Nanobody design against an HTH merR-type domain-containing protein

Target, an HTH merR-type domain-containing protein: MYIGEIARLAGTSPKALRHYEALGLLGDVRRSGAYRVYTQQDLAQVRLIRQAQALGFRLAELLPILAGDDTDWAALSQHIAAKRAQVRQDIARLRQLDAQLGDIDAEIHDCLARQRQQAA

Starting nanobody, numbered sequentially along the chain: QVQLQESGGGLVQPGGSLRLSCAASGFDINLSFMYWVRQAPEKGLEWVSTIVLALGVIYYADSVKGRFTVSRDNAKNTLYLQMNSLKPEDAAQYYCAKSKGGLRHNTYAYRGQGTQVTVSS

The predicted pose of the binder on its target:
């Protein structure tokens, strides 16, 4: 398949695919004349890269795992731990926001209930 | 010291099933980029599956999707390929393979001698 089709199937752009190739993430891309030709295995590899980026990893963090001669799983584990710590902080902030909104809503309901009792 | 040994091939009728085994030694199958590939007579290698178990990744070629399933036994450090609804076009020598590194470098750097799957009526 040509670059336009694989980009469409992977939900990305031809520019992104050329960038992945330049970084060594796609390996030796075959050509038919002037055009790049991709396989189903190439599509699977692009989907893997896209999934990792969707989890918040930068391409620089992925290169040691995906393009290196020896996969540095310890380095990946350290990056994952850092991402989890960041995610836990975001969860804590969202839980605090939820609690603050709950407190505001509870106060409004108490005020409205007092207004009804006083009007009666 | 990296070794891969495929087994479980045989003769089966169309529509039948086989389970292939890939016994690995010298490395952890969970911490590797692994592949199933196959080769029919006088043809090149055909990609069947990409497996990166530590990342929860298993991808299949369209020609086998829905019929073939990868699984593992961690105690035996063994990867499996369950092949159902086999067709004559699935007949091939099947190999499991391991890359030297990630997705790109020497993708099939290590593989065993393969196991033959024959599908005949």
């Amino acid at each position: 398949m040509y670059i336009g089709e694989i980009a469409r199937l992977a939900g990305t752009s031809p520019k992104a695919l050329r960038h992945y190739e330049a970084l060594g993430l796609l390996g030796d891309v075959r050509r038919s004349g002037a055009y790049r030709v991709y396989t189903q295995q190439d599509l699977a590899q692009v989907r893997l890269i896209r999934q990792a980026q969707a989890l918040g990893f930068r391409l620089a963090e992925l290169l040691p795992i995906l393009a290196g001669d020896d996969t540095d799983w310890a380095a990946l584990s350290q990056h994952i731990a850092a991402k989890r710590a960041q995610v836990r902080q975001d969860i804590a902030r969202l839980r605090q926001l939820d609690a603050q909104l709950g407190d505001i809503d509870a106060e409004i309901h108490d005020c409205l209930a007092r207004q009804r009792q006083q009007a009666a | 010291q990296v070794q891969l040994q495929e087994s479980g091939g045989g003769l089966v009728q169309p529509g039948g099933s086989l389970r292939l085994s890939c016994a690995a030694s010298g490395f952890d199958i969970n911490l590797s980029f692994m592949y199933w590939v196959r080769q029919a007579p006088e043809k090149g290698l055909e990609w069947v599956s990409t497996i990166v178990l530590a990342l929860g990744v298993i991808y299949y070629a369209d020609s086998v999707k829905g019929r073939f399933t990868v699984s593992r036994d961690n105690a035996k450090n063994t990867l499996y390929l369950q092949m159902n609804s086999l067709k004559p076009e699935d007949a091939a020598q099947y190999y499991c393979a391991k890359s030297k590194g990630g997705l790109r470098h020497n993708t099939y750097a290590y593989r065993g001698q393969g196991t033959q799957v024959t599908v005949s009526s």

All structures and binding outcomes here are computed predictions, not measurements.

Trial 1 changes the binder by L31->V, F33->H and Y108->H, and computed binding goes down sharply. Originally, L31 and F33 both rest against target W73, F33 also meets target L48, I65 and L66, and Y108 hydrogen-bonds to target Q41. The variant cannot be placed reliably. Polar histidine probably suits the oily patch under F33 poorly, though any of the changes could contribute.

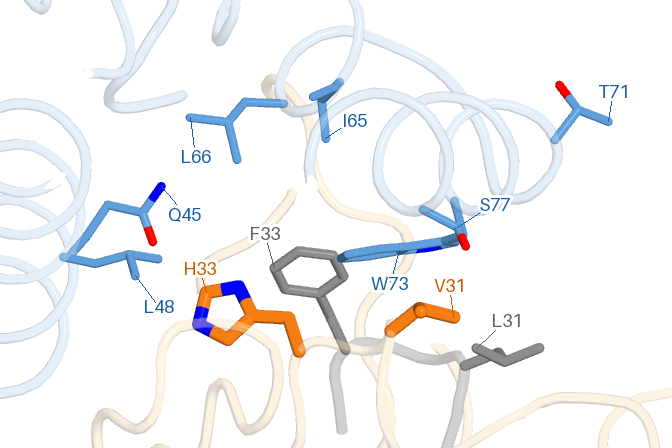
F33->H and L31->V near target L48, I65, L66 and W73, with old side chains gray, new ones orange and target residues blue. Only one of the repeated predictions is pictured each time, with dashes for its possible hydrogen bonds; the text goes by what most predictions agree on, which may be fewer bonds.

Trial 2, with S32->D, L103->D and Y108->F, is predicted to be strongly deleterious. No dependable complex emerges, but the old contacts suggest why. Binder L103 lies against target Q45, L48 and L66, a costly place to bury a charge, and phenylalanine at 108 lacks the hydroxyl to bond with target Q41.

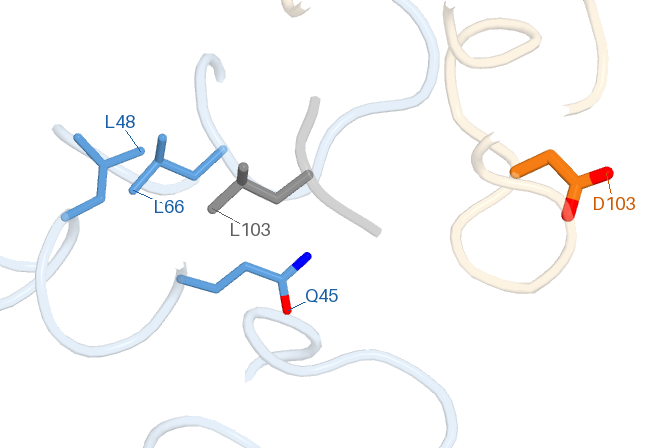
L103->D, laid onto the earlier pose, beside target Q45, L48 and L66.

Trial 3 makes V57->L, R104->Q and H105->K, and predicted binding is essentially unchanged. Binder position 57 still touches target L48. The salt bridge to target D42 passes from R104 to K105, which also bonds to the backbone of target D28, so loss and gain may cancel.

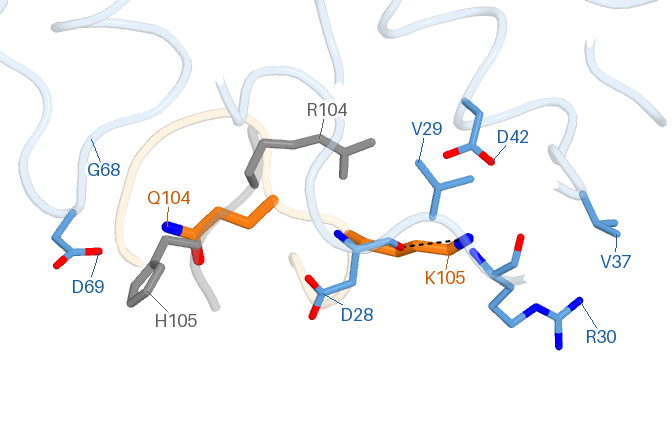
R104->Q and H105->K with target D28, D42 and G68.

Trial 4 combines V57->I, L103->I, R104->N and T107->I and is predicted to be neutral. I103 keeps the leucine's contacts and adds target I49, while N104 trades the bridge to target D42 for hydrogen bonds to the target backbone at G24, G27 and G68. These new contacts bring no net gain, and the starting sequence remains the working design.

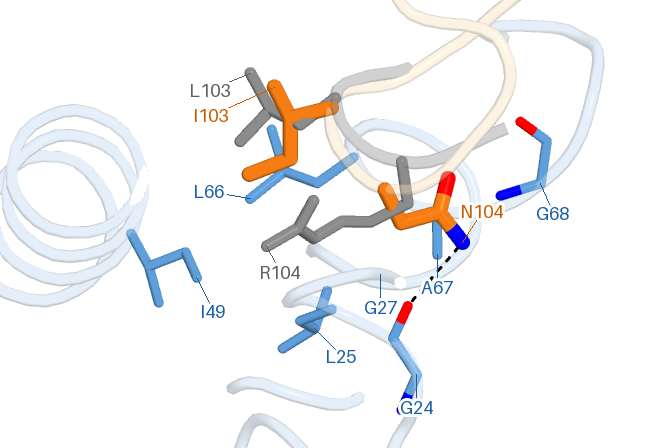
R104->N and L103->I among target G24, G27, I49, L66 and G68.

Trial 5 makes V52->I, L103->I and R104->P, and computed binding goes up. The larger I52 reaches target L48 and W73, where valine only grazes W73. I103 shifts to target L25, L66 and A67, and P104 gives up the salt bridge to rest on target L26 and Q45. Binder K98 also pairs with target D70. Better hydrophobic filling and a stiffer CDR3 loop may both help. All three changes enter the working design.

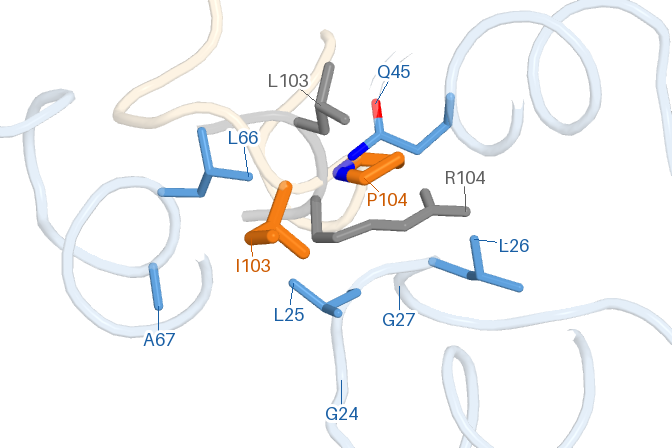
L103->I and R104->P with target L25, L26, Q45, L66 and A67.

Trial 6 introduces L31->K, I103->F and Y108->D, and predicted binding is greatly reduced. The variant's placement is uncertain. Possible causes are a charge replacing the leucine on target W73, a bulky ring beside target L25 and L66, and removal of the tyrosine that bonds to target Q41.

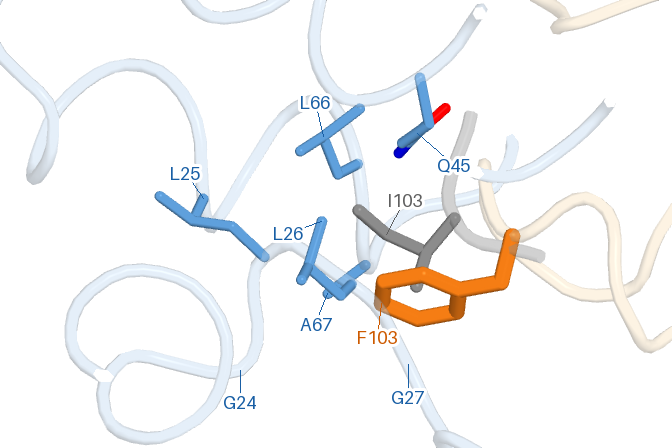
I103->F near target L25, Q45, L66 and A67.

Trial 7, with L55->H, Y59->I, K98->L and I103->L, is predicted to be highly deleterious. It gives no trustworthy structure. The first three changes replace side chains that engage target W73, Q51 and D70, respectively, and seem likelier causes than leucine at 103, which the starting design accommodates.

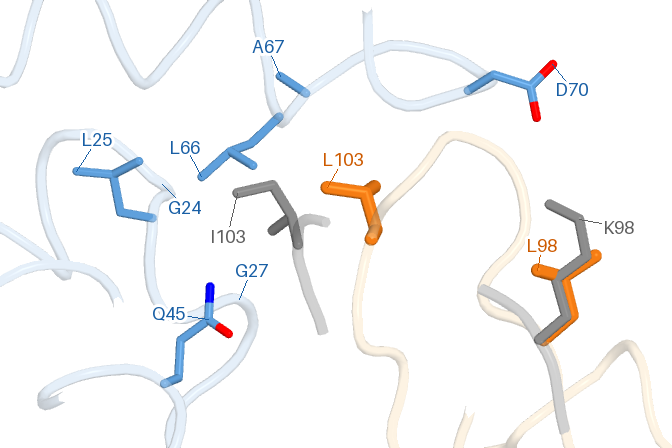
I103->L and K98->L, laid onto the earlier pose, with target L25, L66 and D70.

Trial 8 makes V57->I alone and is predicted to be neutral. Either side chain only brushes target L48 and Q51, so the extra carbon apparently has little to fill. The working design stays as it is.

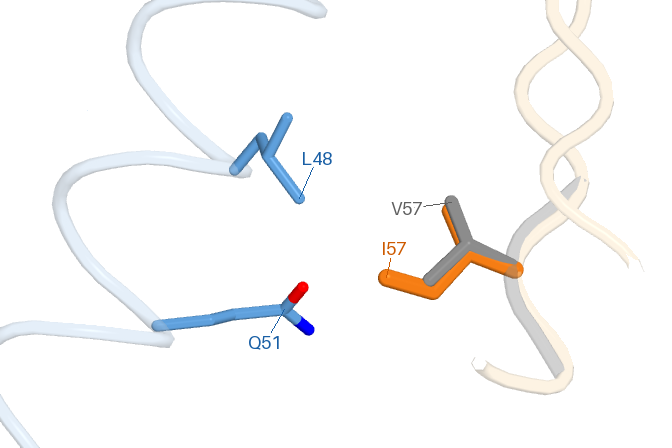
V57->I beside target L48 and Q51.

Trial 9 joins V57->I with N106->K, T107->D and A109->P, and predicted binding is improved. Where N106 has no lasting partner, K106 forms a salt bridge with target D42 and a hydrogen bond to the backbone of target D28. I57 remains peripheral, D107 and P109 make no stable contact, and binder K98 loses target D70. Placing a positive charge at this acidic site is the likeliest benefit, although it is not isolated. All four changes carry forward.

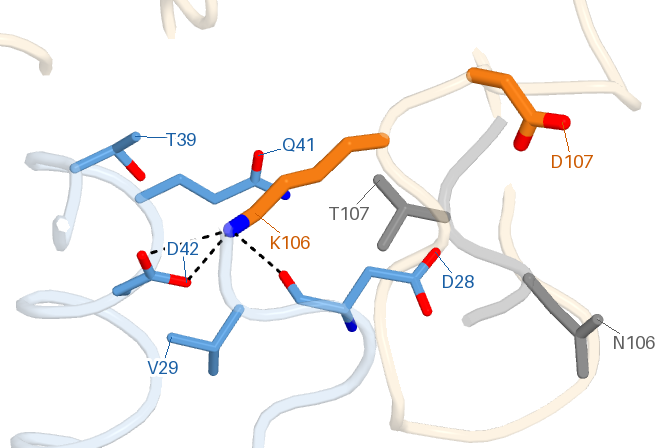
N106->K and T107->D near target D28, Q41 and D42, with the old binder laid onto the new pose.

Trial 10 makes F33->M, G101->A and I103->R, and computed binding goes down steeply. M33 keeps target L66 but loses L48 and W73, while R103 leaves target L25 and L66 to pair with target D28. The binder shifts, and its L31 and L55 lose interactions with target W73. The new salt bridge apparently cannot repay the lost hydrophobic contact.

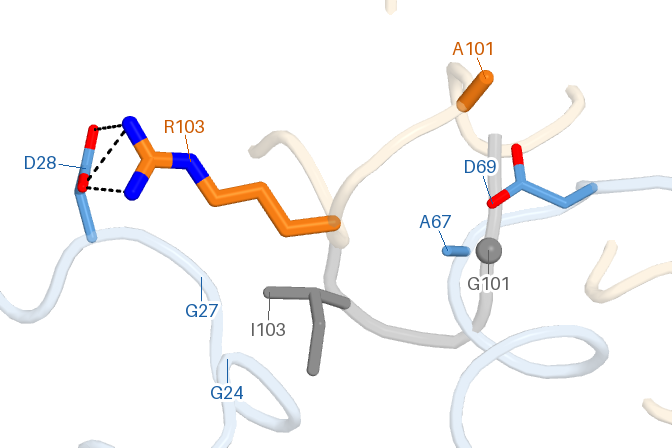
I103->R and G101->A near target D28, A67 and D69, with the old binder laid onto the new pose.

Trial 11 combines I103->F, P104->N, K106->N and P109->A, and predicted binding is much reduced. F103 touches more of the target than isoleucine does, but N104 loses proline's contact with target Q45, and uncharged N106 loses the bridge to target D42. Binder G102 also loses its backbone bonds to target Q45 and L66, suggesting a poorly seated loop.

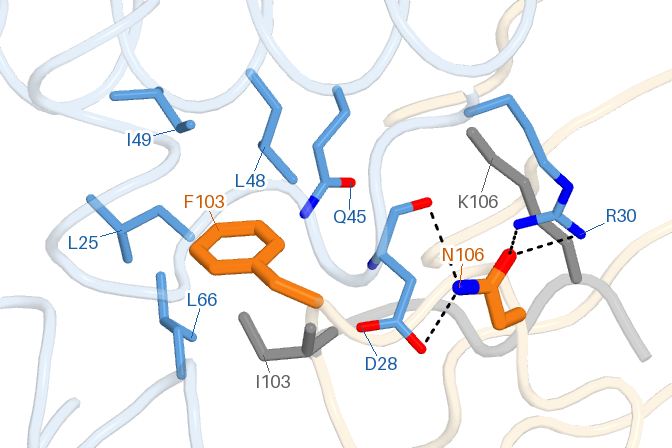
I103->F and K106->N with target L25, D28, Q45, L48 and L66.

Trial 12 makes S99->G alone and is predicted to be beneficial. Serine has no persistent contact and glycine only skims target D69, so the effect seems indirect. Binder G101 gains a backbone hydrogen bond with target G68, K98 regains target D70, and I52 returns to target W73. Glycine's backbone freedom may let CDR3 settle against the target loop. G99 joins the working design.

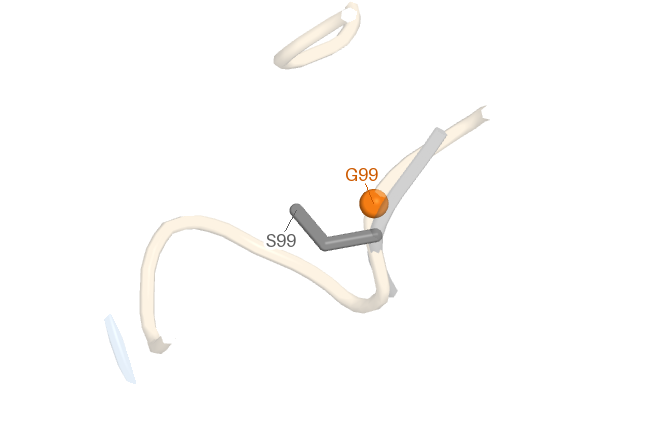
S99->G, with no target residue close enough to draw.

Trial 13 introduces Y35->H, T50->N and L55->P, and computed binding goes far down. Binder positions 35 and 50 have little target contact before or after. P55 loses leucine's hold on target W73, and binder L31, I52 and A54 also lose interactions with that residue, although L53 gains one. Proline may distort CDR2, but the other changes could also matter.

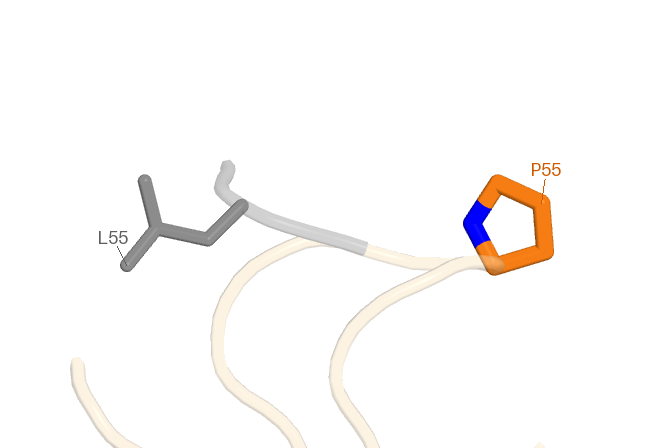
L55->P, with the old binder laid onto the new pose and no target residue near enough to draw.

Trial 14 makes I103->F alone and is predicted to be strongly deleterious. The ring keeps isoleucine's contacts with target L25, L66 and A67 and adds L63. However, binder K106 loses target D28, Q41 and D42 and ends up near the like-charged target R30. Extra bulk at one position appears to displace a useful neighbor.

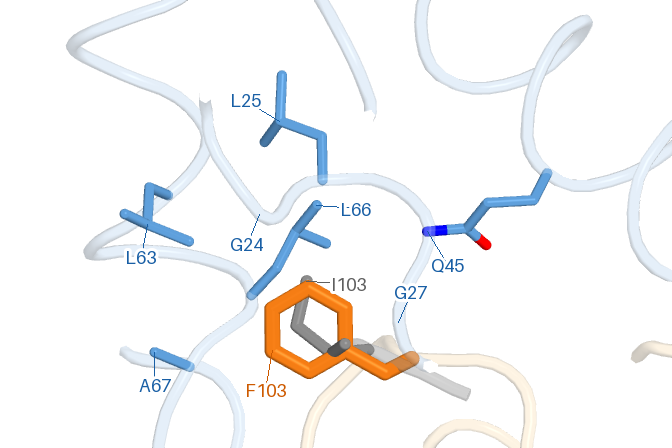
I103->F among target L25, L63, L66 and A67.

Trial 15 makes H105->K, leaving predicted binding about unchanged. Histidine only grazes target D28, and lysine finds no regular partner, perhaps because K106 already occupies target D42, which K105 reaches in trial 3. The change is not kept.

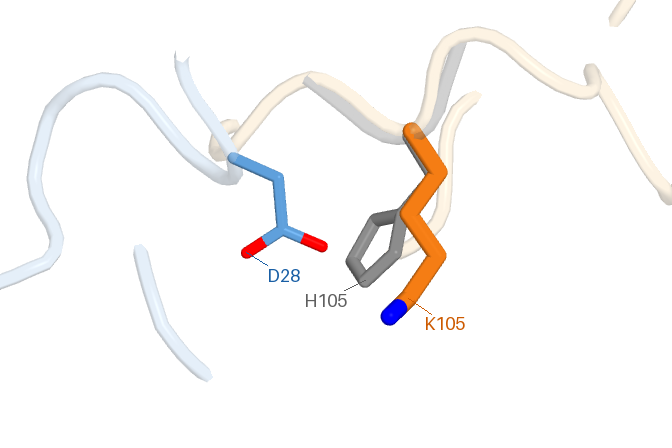
H105->K beside target D28.

Trial 16 combines A54->Y, Y59->I, H105->N and K106->S, and predicted binding is sharply reduced. Y54 adds target L76, but binder I52 and L55 come off target W73. I59 lacks tyrosine's hydrogen bonds to target Q51 and the L48 backbone, and S106 exchanges lysine's contacts, including the salt bridge, for a hydrogen bond to target R30. Any of these losses could be responsible.

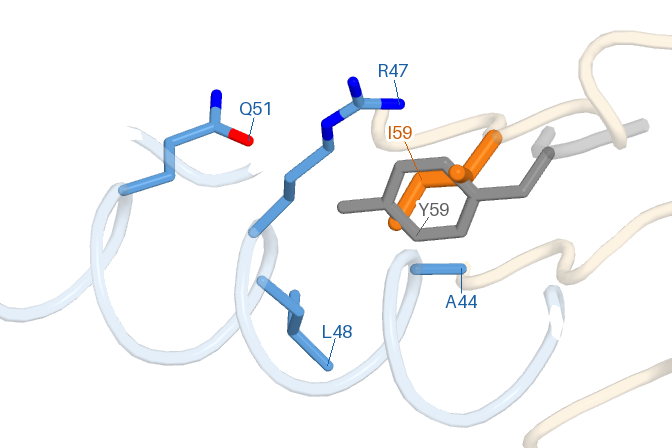
Y59->I with target A44, R47, L48 and Q51.

The best design is the working design from trial 12, carrying V52->I, V57->I, S99->G, L103->I, R104->P, N106->K, T107->D and A109->P. Its predicted binding is far better than the start's, and its interface is modelled with confidence.

Final sequence: QVQLQESGGGLVQPGGSLRLSCAASGFDINLSFMYWVRQAPEKGLEWVSTIILALGIIYYADSVKGRFTVSRDNAKNTLYLQMNSLKPEDAAQYYCAKGKGGIPHKDYPYRGQGTQVTVSS

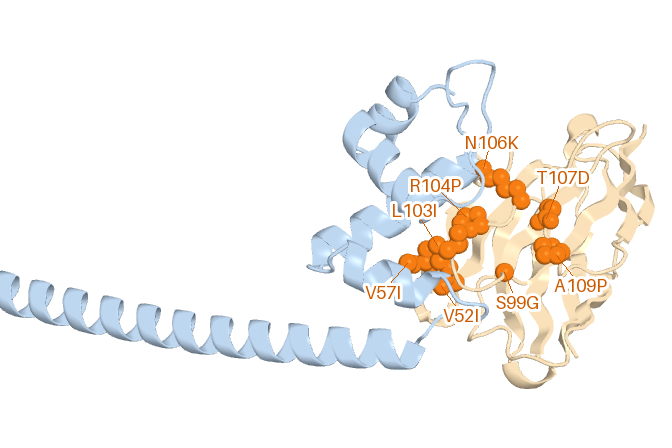
The final complex, with the target pale blue, the binder pale orange and side chains that differ from the start as orange spheres.

The predictions favor hydrophobic cover over target L48, L66 and W73, supplied by binder L31, F33, I52, A54 and L55. Along the target helix from Q40 to Q51, they favor keeping aromatic and hydrogen-bonding side chains, namely binder W47, Y59, D62 and Y108. Evidence for these positions comes from contacts and grouped changes, so their individual weights are uncertain.

In CDR3, the predictions favor glycine at 99, a medium-sized aliphatic residue at 103 followed by proline, and positive charges facing target D42 and D70, here K106 and K98. Binder G101 and G102 add backbone hydrogen bonds. The predictions argue against phenylalanine at 103 and, less directly, against charge at 31 or 103, replacing F33 or Y59, and proline at 55. Added contacts tend not to improve computed binding when they cost the grip on target W73 or the charge pair made by binder K106.